# Substitutions in a nanobody designed against a Devosia TNase-like domain-containing protein

Target, the TNase-like domain-containing protein from Devosia (possibly one domain of it): MRLLTGAAITALMTLSAAAQEPMRMCHPGERNGPEKHCVVDGDTIWFYGANLRLQDFDTPEPTAHNSKCPQGQTALEVELAAQASARLLELINTRPFTVEQYGVDTTGNRWEGTVRIDGVDVGDILIEEGLAREWPDGSLFWC

Starting nanobody (VHH), numbered sequentially along the chain, as is the target: DVQLVESGGGLVQPGGSLRLSCAASESILDNDKTAWYRQGPGEQRELVAVIRSLGIITYADSVKGRFTISRDNAKNMVYLLMSNLRPEDTAVYYCNRSSRKPWGQGTQVTVSS

Predicted complex (target, then binder):
């Protein structure tokens, strides 16, 4: 559930996995709207219609278009992108979590946010598991 | 919000050591990131070291093996122990919880023969 007023209000929503609709992977080209509730990749989700970029970490990109690798996307990047997305989905669907949503809707398309799993920033979990890097200056080890 | 204040900078000779301190206004518990950044003359601000929950520590390649980040929860302090300092480590050093948060005054480190 979102508590947004369009002002710079930090909203904290604590939801148990049993009390909410399960997330899924987003489908390509899927319409935006309040029902959109899915994982885009390891650092980006739609949460009840809000598109959240999860702050302070970066996961591999699933597609070459968005890859940050200087010599182009690697097979390792594709593999770790899939693992990061699946792990994020698993954590959200199976463990207690909170969502913090920051700021005003900038450009109308994307919010900044933090997901905490049992109080731990999910970025910490993904980094420890080798599925993410420190953002913005962490090693692009998947390249 | 937690307030962070940097201290411990100074003038040091190449090869020397210095410990920077990041004092927090309230508890910096295991669930929160704290990072050191630096900005050299005419340079962009860059990440130096990060300490996260679960004991996760990340260093910039340029400082690995020379710098050590640590946390003392009882004192609400995060430290950066800098060893074997080089002239290129000359910078203003900042601690922050996230690059999206306001920056403090920083603490100047000058490495000069």
């Amino acid at each position: 559930m979102r508590l947004l007023t369009g002002a710079a209000i930090t909203a904290l929503m604590t939801l148990s996995a049993a009390a909410q609709e399960p997330m899924r992977m987003c489908h390509p080209g899927e319409r935006n709207g309040p029902e959109k509730h899915c994982v885009v990749d390891g650092d980006t989700i739609w949460f009840y219609g809000a598109n959240l970029r999860l702050q302070d970490f970066d996961t591999p990109e699933p597609t070459a278009h968005n890859s940050k690798c200087p010599q182009g996307q690697t097979a390792l990047e594709v593999e770790l992108a899939a693992q990061a997305s699946a792990r994020l989905l698993e954590l959200i669907n199976t463990r207690p979590f909170t969502v913090e949503q920051y700021g005003v809707d900038t450009t109308g398309n994307r919010w900044e946010g933090t997901v905490r799993i049992d109080g731990v920033d999910v970025g910490d979990i993904l980094i420890e598991e080798g599925l993410a890097r420190e953002w913005p200056d962490g090693s692009l080890f998947w390249c | 919000d937690v307030q962070l204040v940097e201290s411990g900078g100074g003038l040091v000779q190449p090869g020397g050591s210095l410990r920077l301190s990041c004092a927090a206004s309230e508890s910096i518990l295991d669930n929160d990131k704290t990072a050191w950044y630096r900005q050299g003359p005419g340079e962009q601000r860059e990440l130096v070291a990060v300490i996260r929950s679960l004991g996760i520590i990340t260093y910039a390649d340029s400082v690995k093996g020379r710098f050590t980040i640590s946390r003392d929860n009882a004192k609400n302090m995060v430290y950066l122990l800098m060893s074997n300092l080089r002239p290129e480590d000359t910078a203003v050093y900042y601690c922050n919880r996230s690059s999206r948060k306001p920056w403090g005054q920083g603490t100047q480190v000058t490495v000069s023969s």

All structures and effects on binding described here came from computation, and none was measured.

1. In the R52H+S53D+R100D variant, the predicted interaction with the target was greatly weakened. No reliable pose was obtained, so the cause can only be inferred. In the starting binder, R52 of CDR2 formed salt bridges with target D124 and E134, S53 hydrogen-bonded to target D124, and R100 of CDR3 engaged target Y102. Removing arginines and adding aspartates plausibly suited this acidic surface poorly. The starting design remained the incumbent.

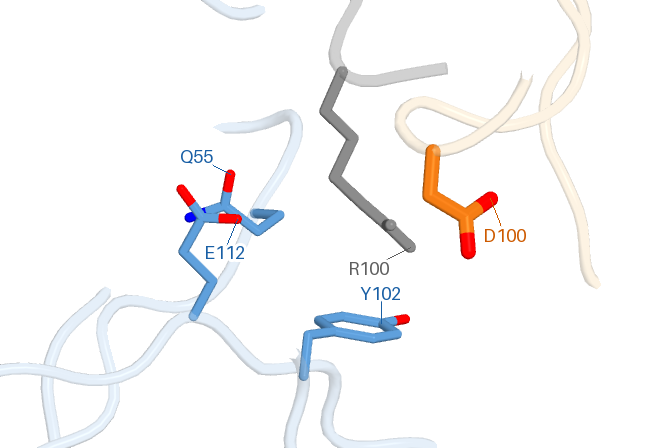
R100D near target Q55, Y102 and E112, with the variant laid onto the earlier pose (old side chain gray, new one orange, target residues blue). These views use one predicted model apiece and draw its polar contacts as dashes; a bond that most other predictions lack is treated as absent in the text.

2. Per the model, R52T+L54G probably lowered affinity sharply, and the variant could not be placed with confidence. Besides its salt bridges, binder R52 had hydrogen-bonded to the backbone of target D56 and lain against target I127, while binder L54 had covered target V120 and E128. Threonine lacks arginine's reach and charge, and glycine offers no side chain to bury, so either loss could have mattered.

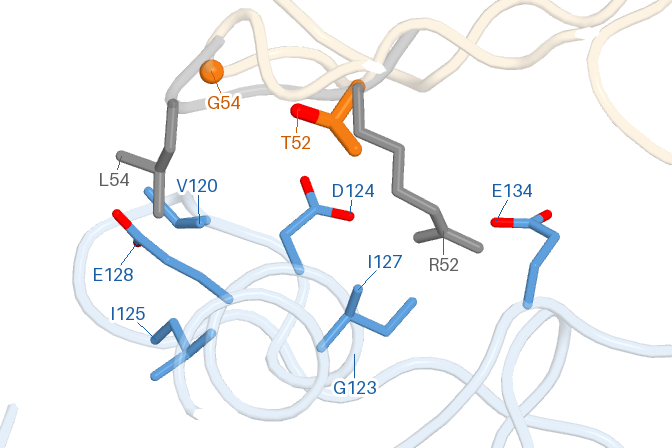
R52T+L54G laid onto the earlier pose, near target V120, D124, I127, E128 and E134.

3. With V50H+I56Y+R100S, the modelled complex seemed far more loosely bound, and its geometry was uncertain. In the incumbent's CDR2, V50 rested against target E134 and I56 against target D124 and E128. Rings may have fitted poorly in place of these compact aliphatic groups, and serine may have been too short to reach target Y102.

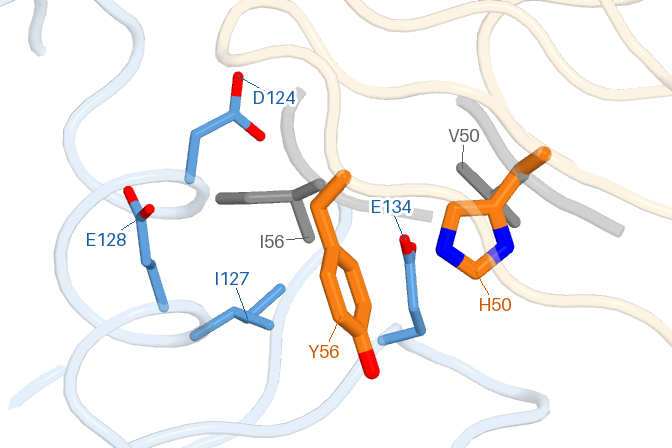
I56Y and V50H with target D124, I127, E128 and E134.

4. In terms of predicted binding, R100H was an improvement over the incumbent and replaced it. Histidine kept both the hydrogen bond and the packing that arginine had made with target Y102, and neighbouring binder K101 gained a salt bridge to target E100. The shorter side chain may have let CDR3 settle more favorably, although its own contacts did not explain the gain.

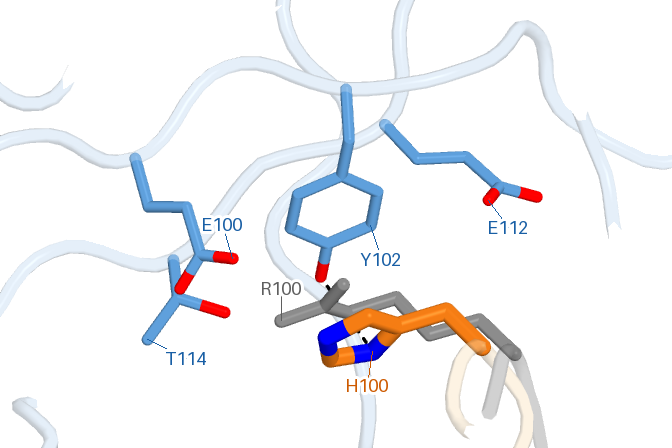
R100H with target E100, Y102, E112 and T114, the old binder laid onto the new pose.

5. The binder bearing H100Y+P102A was predicted to stick to the target less well than the incumbent. Tyrosine lost histidine's hold on target Y102, while binder position 102 made no lasting contact as either proline or alanine. The pose shifted: binder R52 gained a salt bridge to target D121, but binder K101 and L54 parted from target E100 and E128, respectively. The larger ring or the loss of proline's rigidity may have disturbed CDR3.

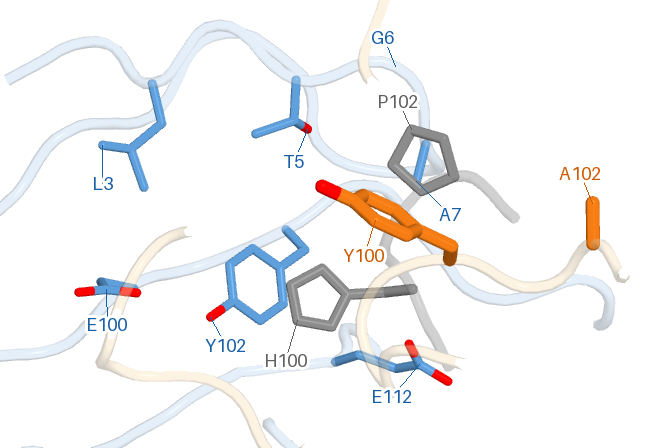
H100Y+P102A, with target residues including E100, Y102 and E112.

6. Computed affinity after R52L+L54V stood far below that of the incumbent, with no dependable pose. Leucine can provide nonpolar contact, but it cannot reproduce the salt bridges from binder R52 to target D124 and E134. Valine also shortened binder residue 54, which had lain across target V120, D124 and E128. Hydrophobic character alone appeared insufficient for this pair of positions.

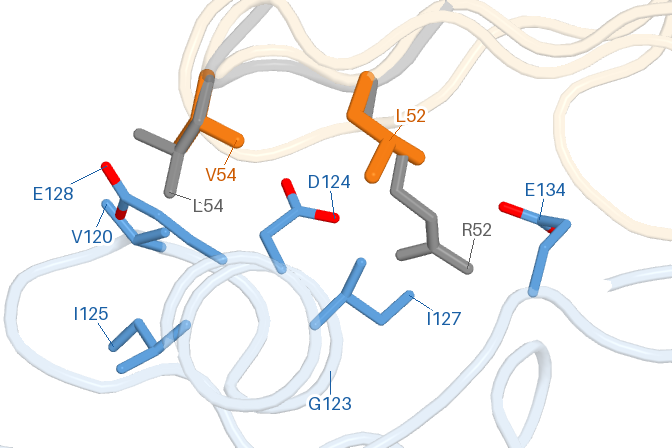
R52L+L54V laid onto the earlier pose, near target V120, D124, I127, E128 and E134.

7. In the D32K+S98D variant, the modelled interaction was weakened. In CDR1, the salt bridge from binder D32 to target R116 gave way to a lysine close to that same positive charge. In CDR3, binder S98 had hydrogen-bonded to target D56, whereas aspartate only grazed target Q55. Both substitutions plausibly introduced repulsion, which new contacts elsewhere, including binder H100 with target E112, did not offset.

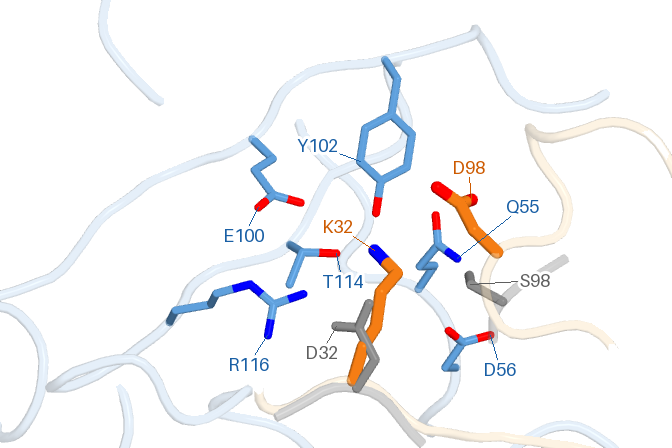
D32K+S98D with target residues including Q55, D56 and R116.

8. Per the model, D32V+S53R+P102F probably reduced affinity severely, and no trustworthy pose emerged. Valine removed the charge that paired binder residue 32 with target R116. Arginine might seem a good partner for target D124, but it is much bulkier than binder S53, which hydrogen-bonded there through both backbone and side chain. Binder P102 had made no stable contact, and the individual effects could not be separated.

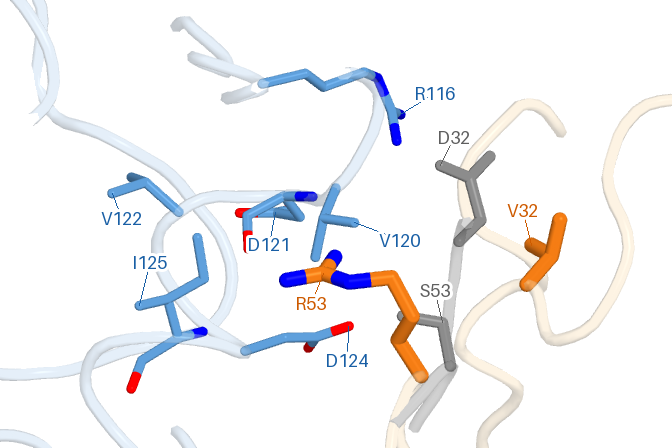
S53R and D32V laid onto the earlier pose, near target R116, V120, D121 and D124.

9. With D32Q+V50Q+P102E, the predicted complex seemed much more loosely bound and had no well-defined arrangement. Glutamine can hydrogen-bond but lacks the charge with which binder D32 paired with target R116. At binder position 50, a longer polar group replaced the valine beside target E134. Glutamate at binder position 102 also added negative charge against a largely acidic site, so several causes were plausible.

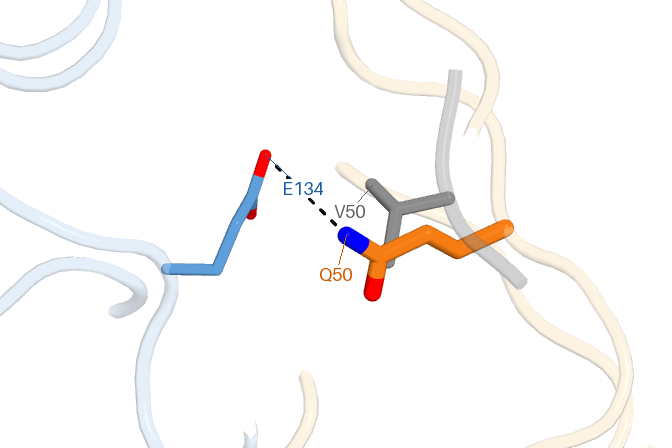
V50Q beside target E134.

10. In terms of computed binding, R52G+L54E was a large step backward from the incumbent. The pose was again unresolved. Glycine removed the binder side chain that bridged target D124 and E134, and glutamate put a negative charge where binder L54 had touched target D124 and E128. Lost attraction and added repulsion probably acted together.

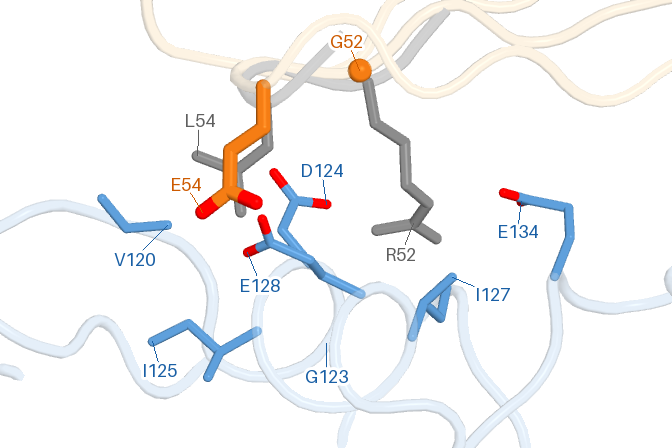
R52G+L54E laid onto the earlier pose, near target V120, D124, E128 and E134.

11. The binder bearing K33R was expected to stick to the target about as well as the incumbent. Arginine at this CDR1 position reproduced lysine's packing against target D56 and its salt bridges to target D56 and E134. Binder I56 also gained contact with target D124. Either long, positive side chain appeared to serve, and the incumbent, carrying R100H, was retained.

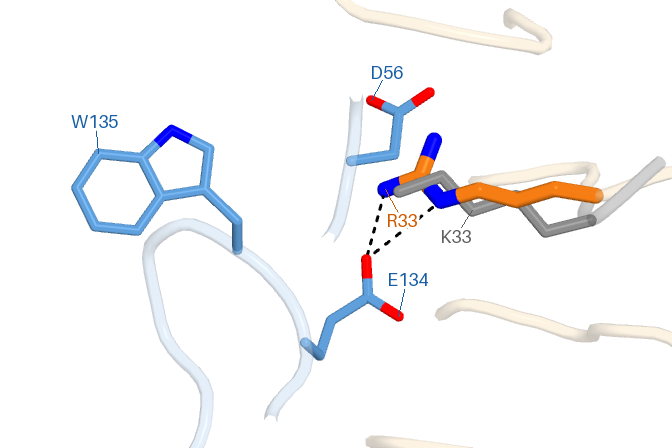
K33R with target D56, E134 and W135.

12. Predicted affinity after K33R+S99R+H100N stood above that of the incumbent, and all three substitutions were carried forward. Binder R33 kept lysine's contacts. Binder S99 had only brushed target Q55 and D56, whereas arginine formed a salt bridge with the latter. Binder N100 still lay against target Y102 but hydrogen-bonded to target Q55 instead, and binder S98 gained a bond to that same glutamine. Because K33R alone had been neutral, the gain probably involved the CDR3 substitutions, whose shares were not resolved.

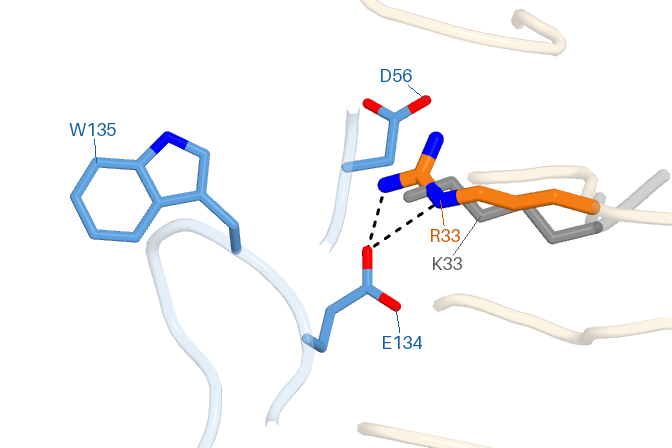
The K33R substitution of this variant, with target D56, E134 and W135.

13. In the D30N+K101A variant, the predicted interaction was strengthened, making it the new incumbent. Binder residue 30 went from no persistent contact to light contact with target R116 and G119, while alanine gave up the salt bridge from binder K101 to target E100. Elsewhere, binder L54 gained packing with target I125 and binder R99 with target P136, and binder N100 exchanged target Y102 for E112. The substituted residues' own contacts did not explain the gain, which may have reflected this repacking.

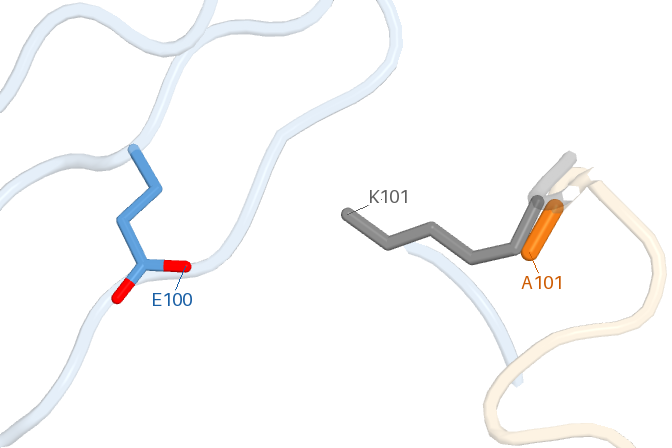
K101A near target E100.

14. Per the model, S98T probably lowered affinity greatly. Binder S98 had hydrogen-bonded to target Q55 and D56, whereas threonine made only glancing contact with target D56 and Y102. Binder L54 and R99 also lost their packing with target I125 and P136, respectively. Threonine retains a hydroxyl, so its extra methyl group probably prevented that hydroxyl from taking up the same position.

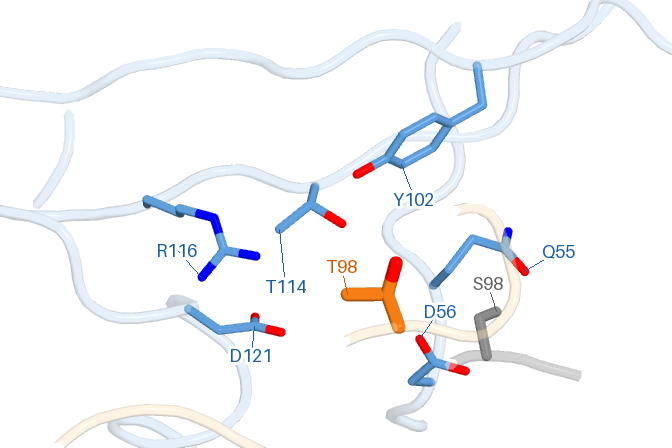
S98T with target residues including Q55, D56 and Y102.

15. With N30S+D32T+S98H, the modelled complex seemed more loosely bound. Binder S30 and T32 made no sustained contact, and the salt bridge to target R116 disappeared. Binder H98 hydrogen-bonded to target Q55 and leaned on target Q55 and Y102, but lacked serine's bond to target D56. The backbone of binder S53 also lost its bond to target D124. These losses apparently outweighed gains such as a salt bridge from binder R99 to target E112.

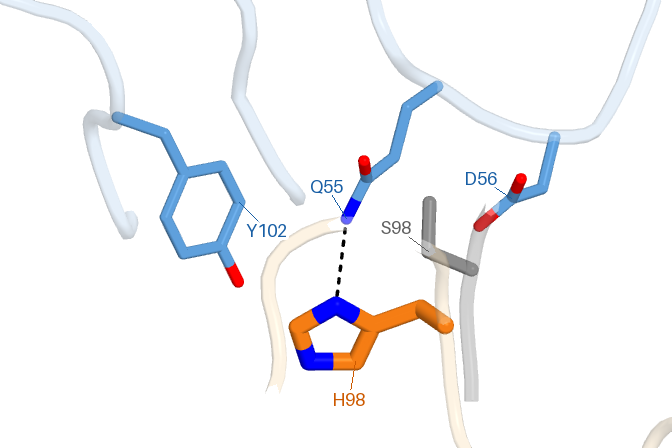
S98H with target Q55, D56 and Y102.

16. In terms of predicted binding, S53A was a step backward from the incumbent. Alanine kept the backbone hydrogen bond to target D124 but could not make the side-chain bond, and binder I56 lost contact with the same aspartate. As the only substitution, it suggested that the serine hydroxyl helped anchor CDR2 to this carboxylate.

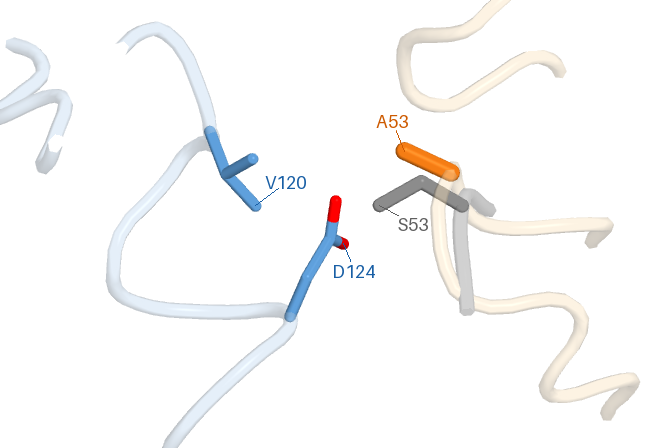
S53A with target V120 and D124.

17. The binder bearing R52N+R99W was predicted to stick to the target less well than the incumbent. Asparagine touched and hydrogen-bonded to target D124 but lost arginine's salt bridges and its contacts with target D56 and I127. Tryptophan kept the contact of binder residue 99 with target P136, adding packing with target W135 and a backbone hydrogen bond to target D56. The pose shifted, and binder D32 lost target R116. The added aromatic contact apparently could not compensate for the lost charge pairing.

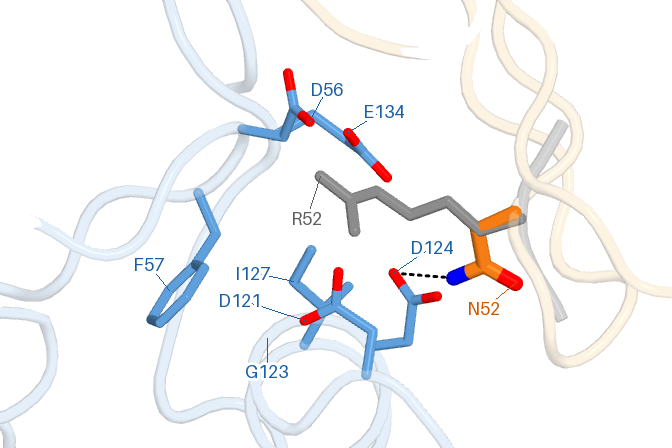
R52N with target residues including D56, D124, I127 and E134.

18. Computed affinity after T58H stood above that of the incumbent, and the substitution was kept. Threonine at this CDR2 position had scarcely reached target E134, whereas histidine lay against target E134 and D137 and hydrogen-bonded to the latter. The larger polar ring probably filled space along this acidic loop, outweighing the lost packing of binder framework residue L47 with target D137 and of binder R99 with target P136.

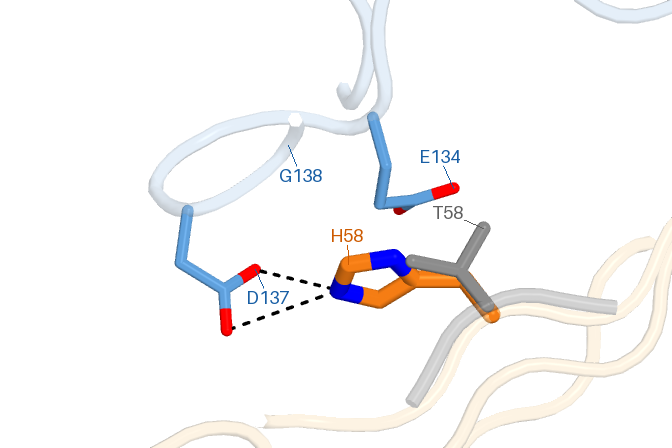
T58H with target E134, D137 and G138.

The best design overall was variant 18, which differed from the start by D30N+K33R+T58H+S99R+R100N+K101A. It had a confidently modelled interface and was predicted to bind far better than the starting nanobody.

Final sequence: DVQLVESGGGLVQPGGSLRLSCAASESILNNDRTAWYRQGPGEQRELVAVIRSLGIIHYADSVKGRFTISRDNAKNMVYLLMSNLRPEDTAVYYCNRSRNAPWGQGTQVTVSS

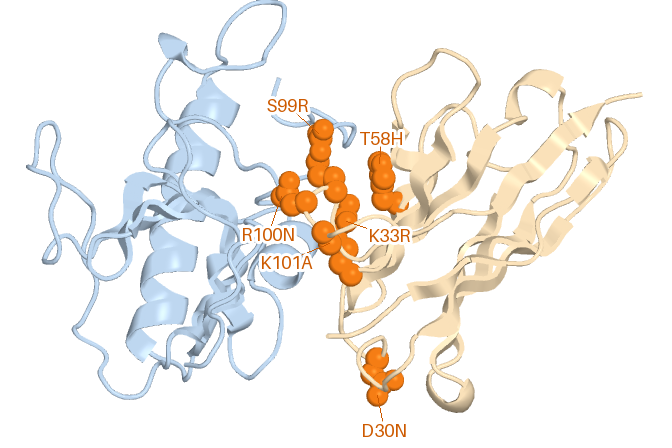
The whole final complex, with the target pale blue, the binder pale orange and the side chains that differ from the start shown as orange spheres.

Overall, the predictions favored positive charges and hydrogen-bond donors facing the target's acidic residues. Binder R52 bridged target D124 and E134, and every variant replacing it fared worse, although always with other substitutions present. Binder position 33 accepted lysine or arginine between target D56 and E134. Single substitutions supported serine at binder position 53 for target D124, serine at 98 for target Q55 and D56, and histidine at 58 for target D137. Aliphatic binder residues V50, L54 and I56 supplied packing against target E134 and the helix spanning D124 to E128. At binder position 100, histidine was preferred to arginine, and the final asparagine bonded to target Q55 and E112. The useful negative charge was binder D32, opposite target R116.

The predictions disfavored even a small enlargement of binder S98 and the removal of the S53 hydroxyl. Evidence from combined substitutions also argued against shortening or neutralizing binder R52, removing the charge of D32, placing acids at 53, 54 or 98, and putting larger polar groups at 50.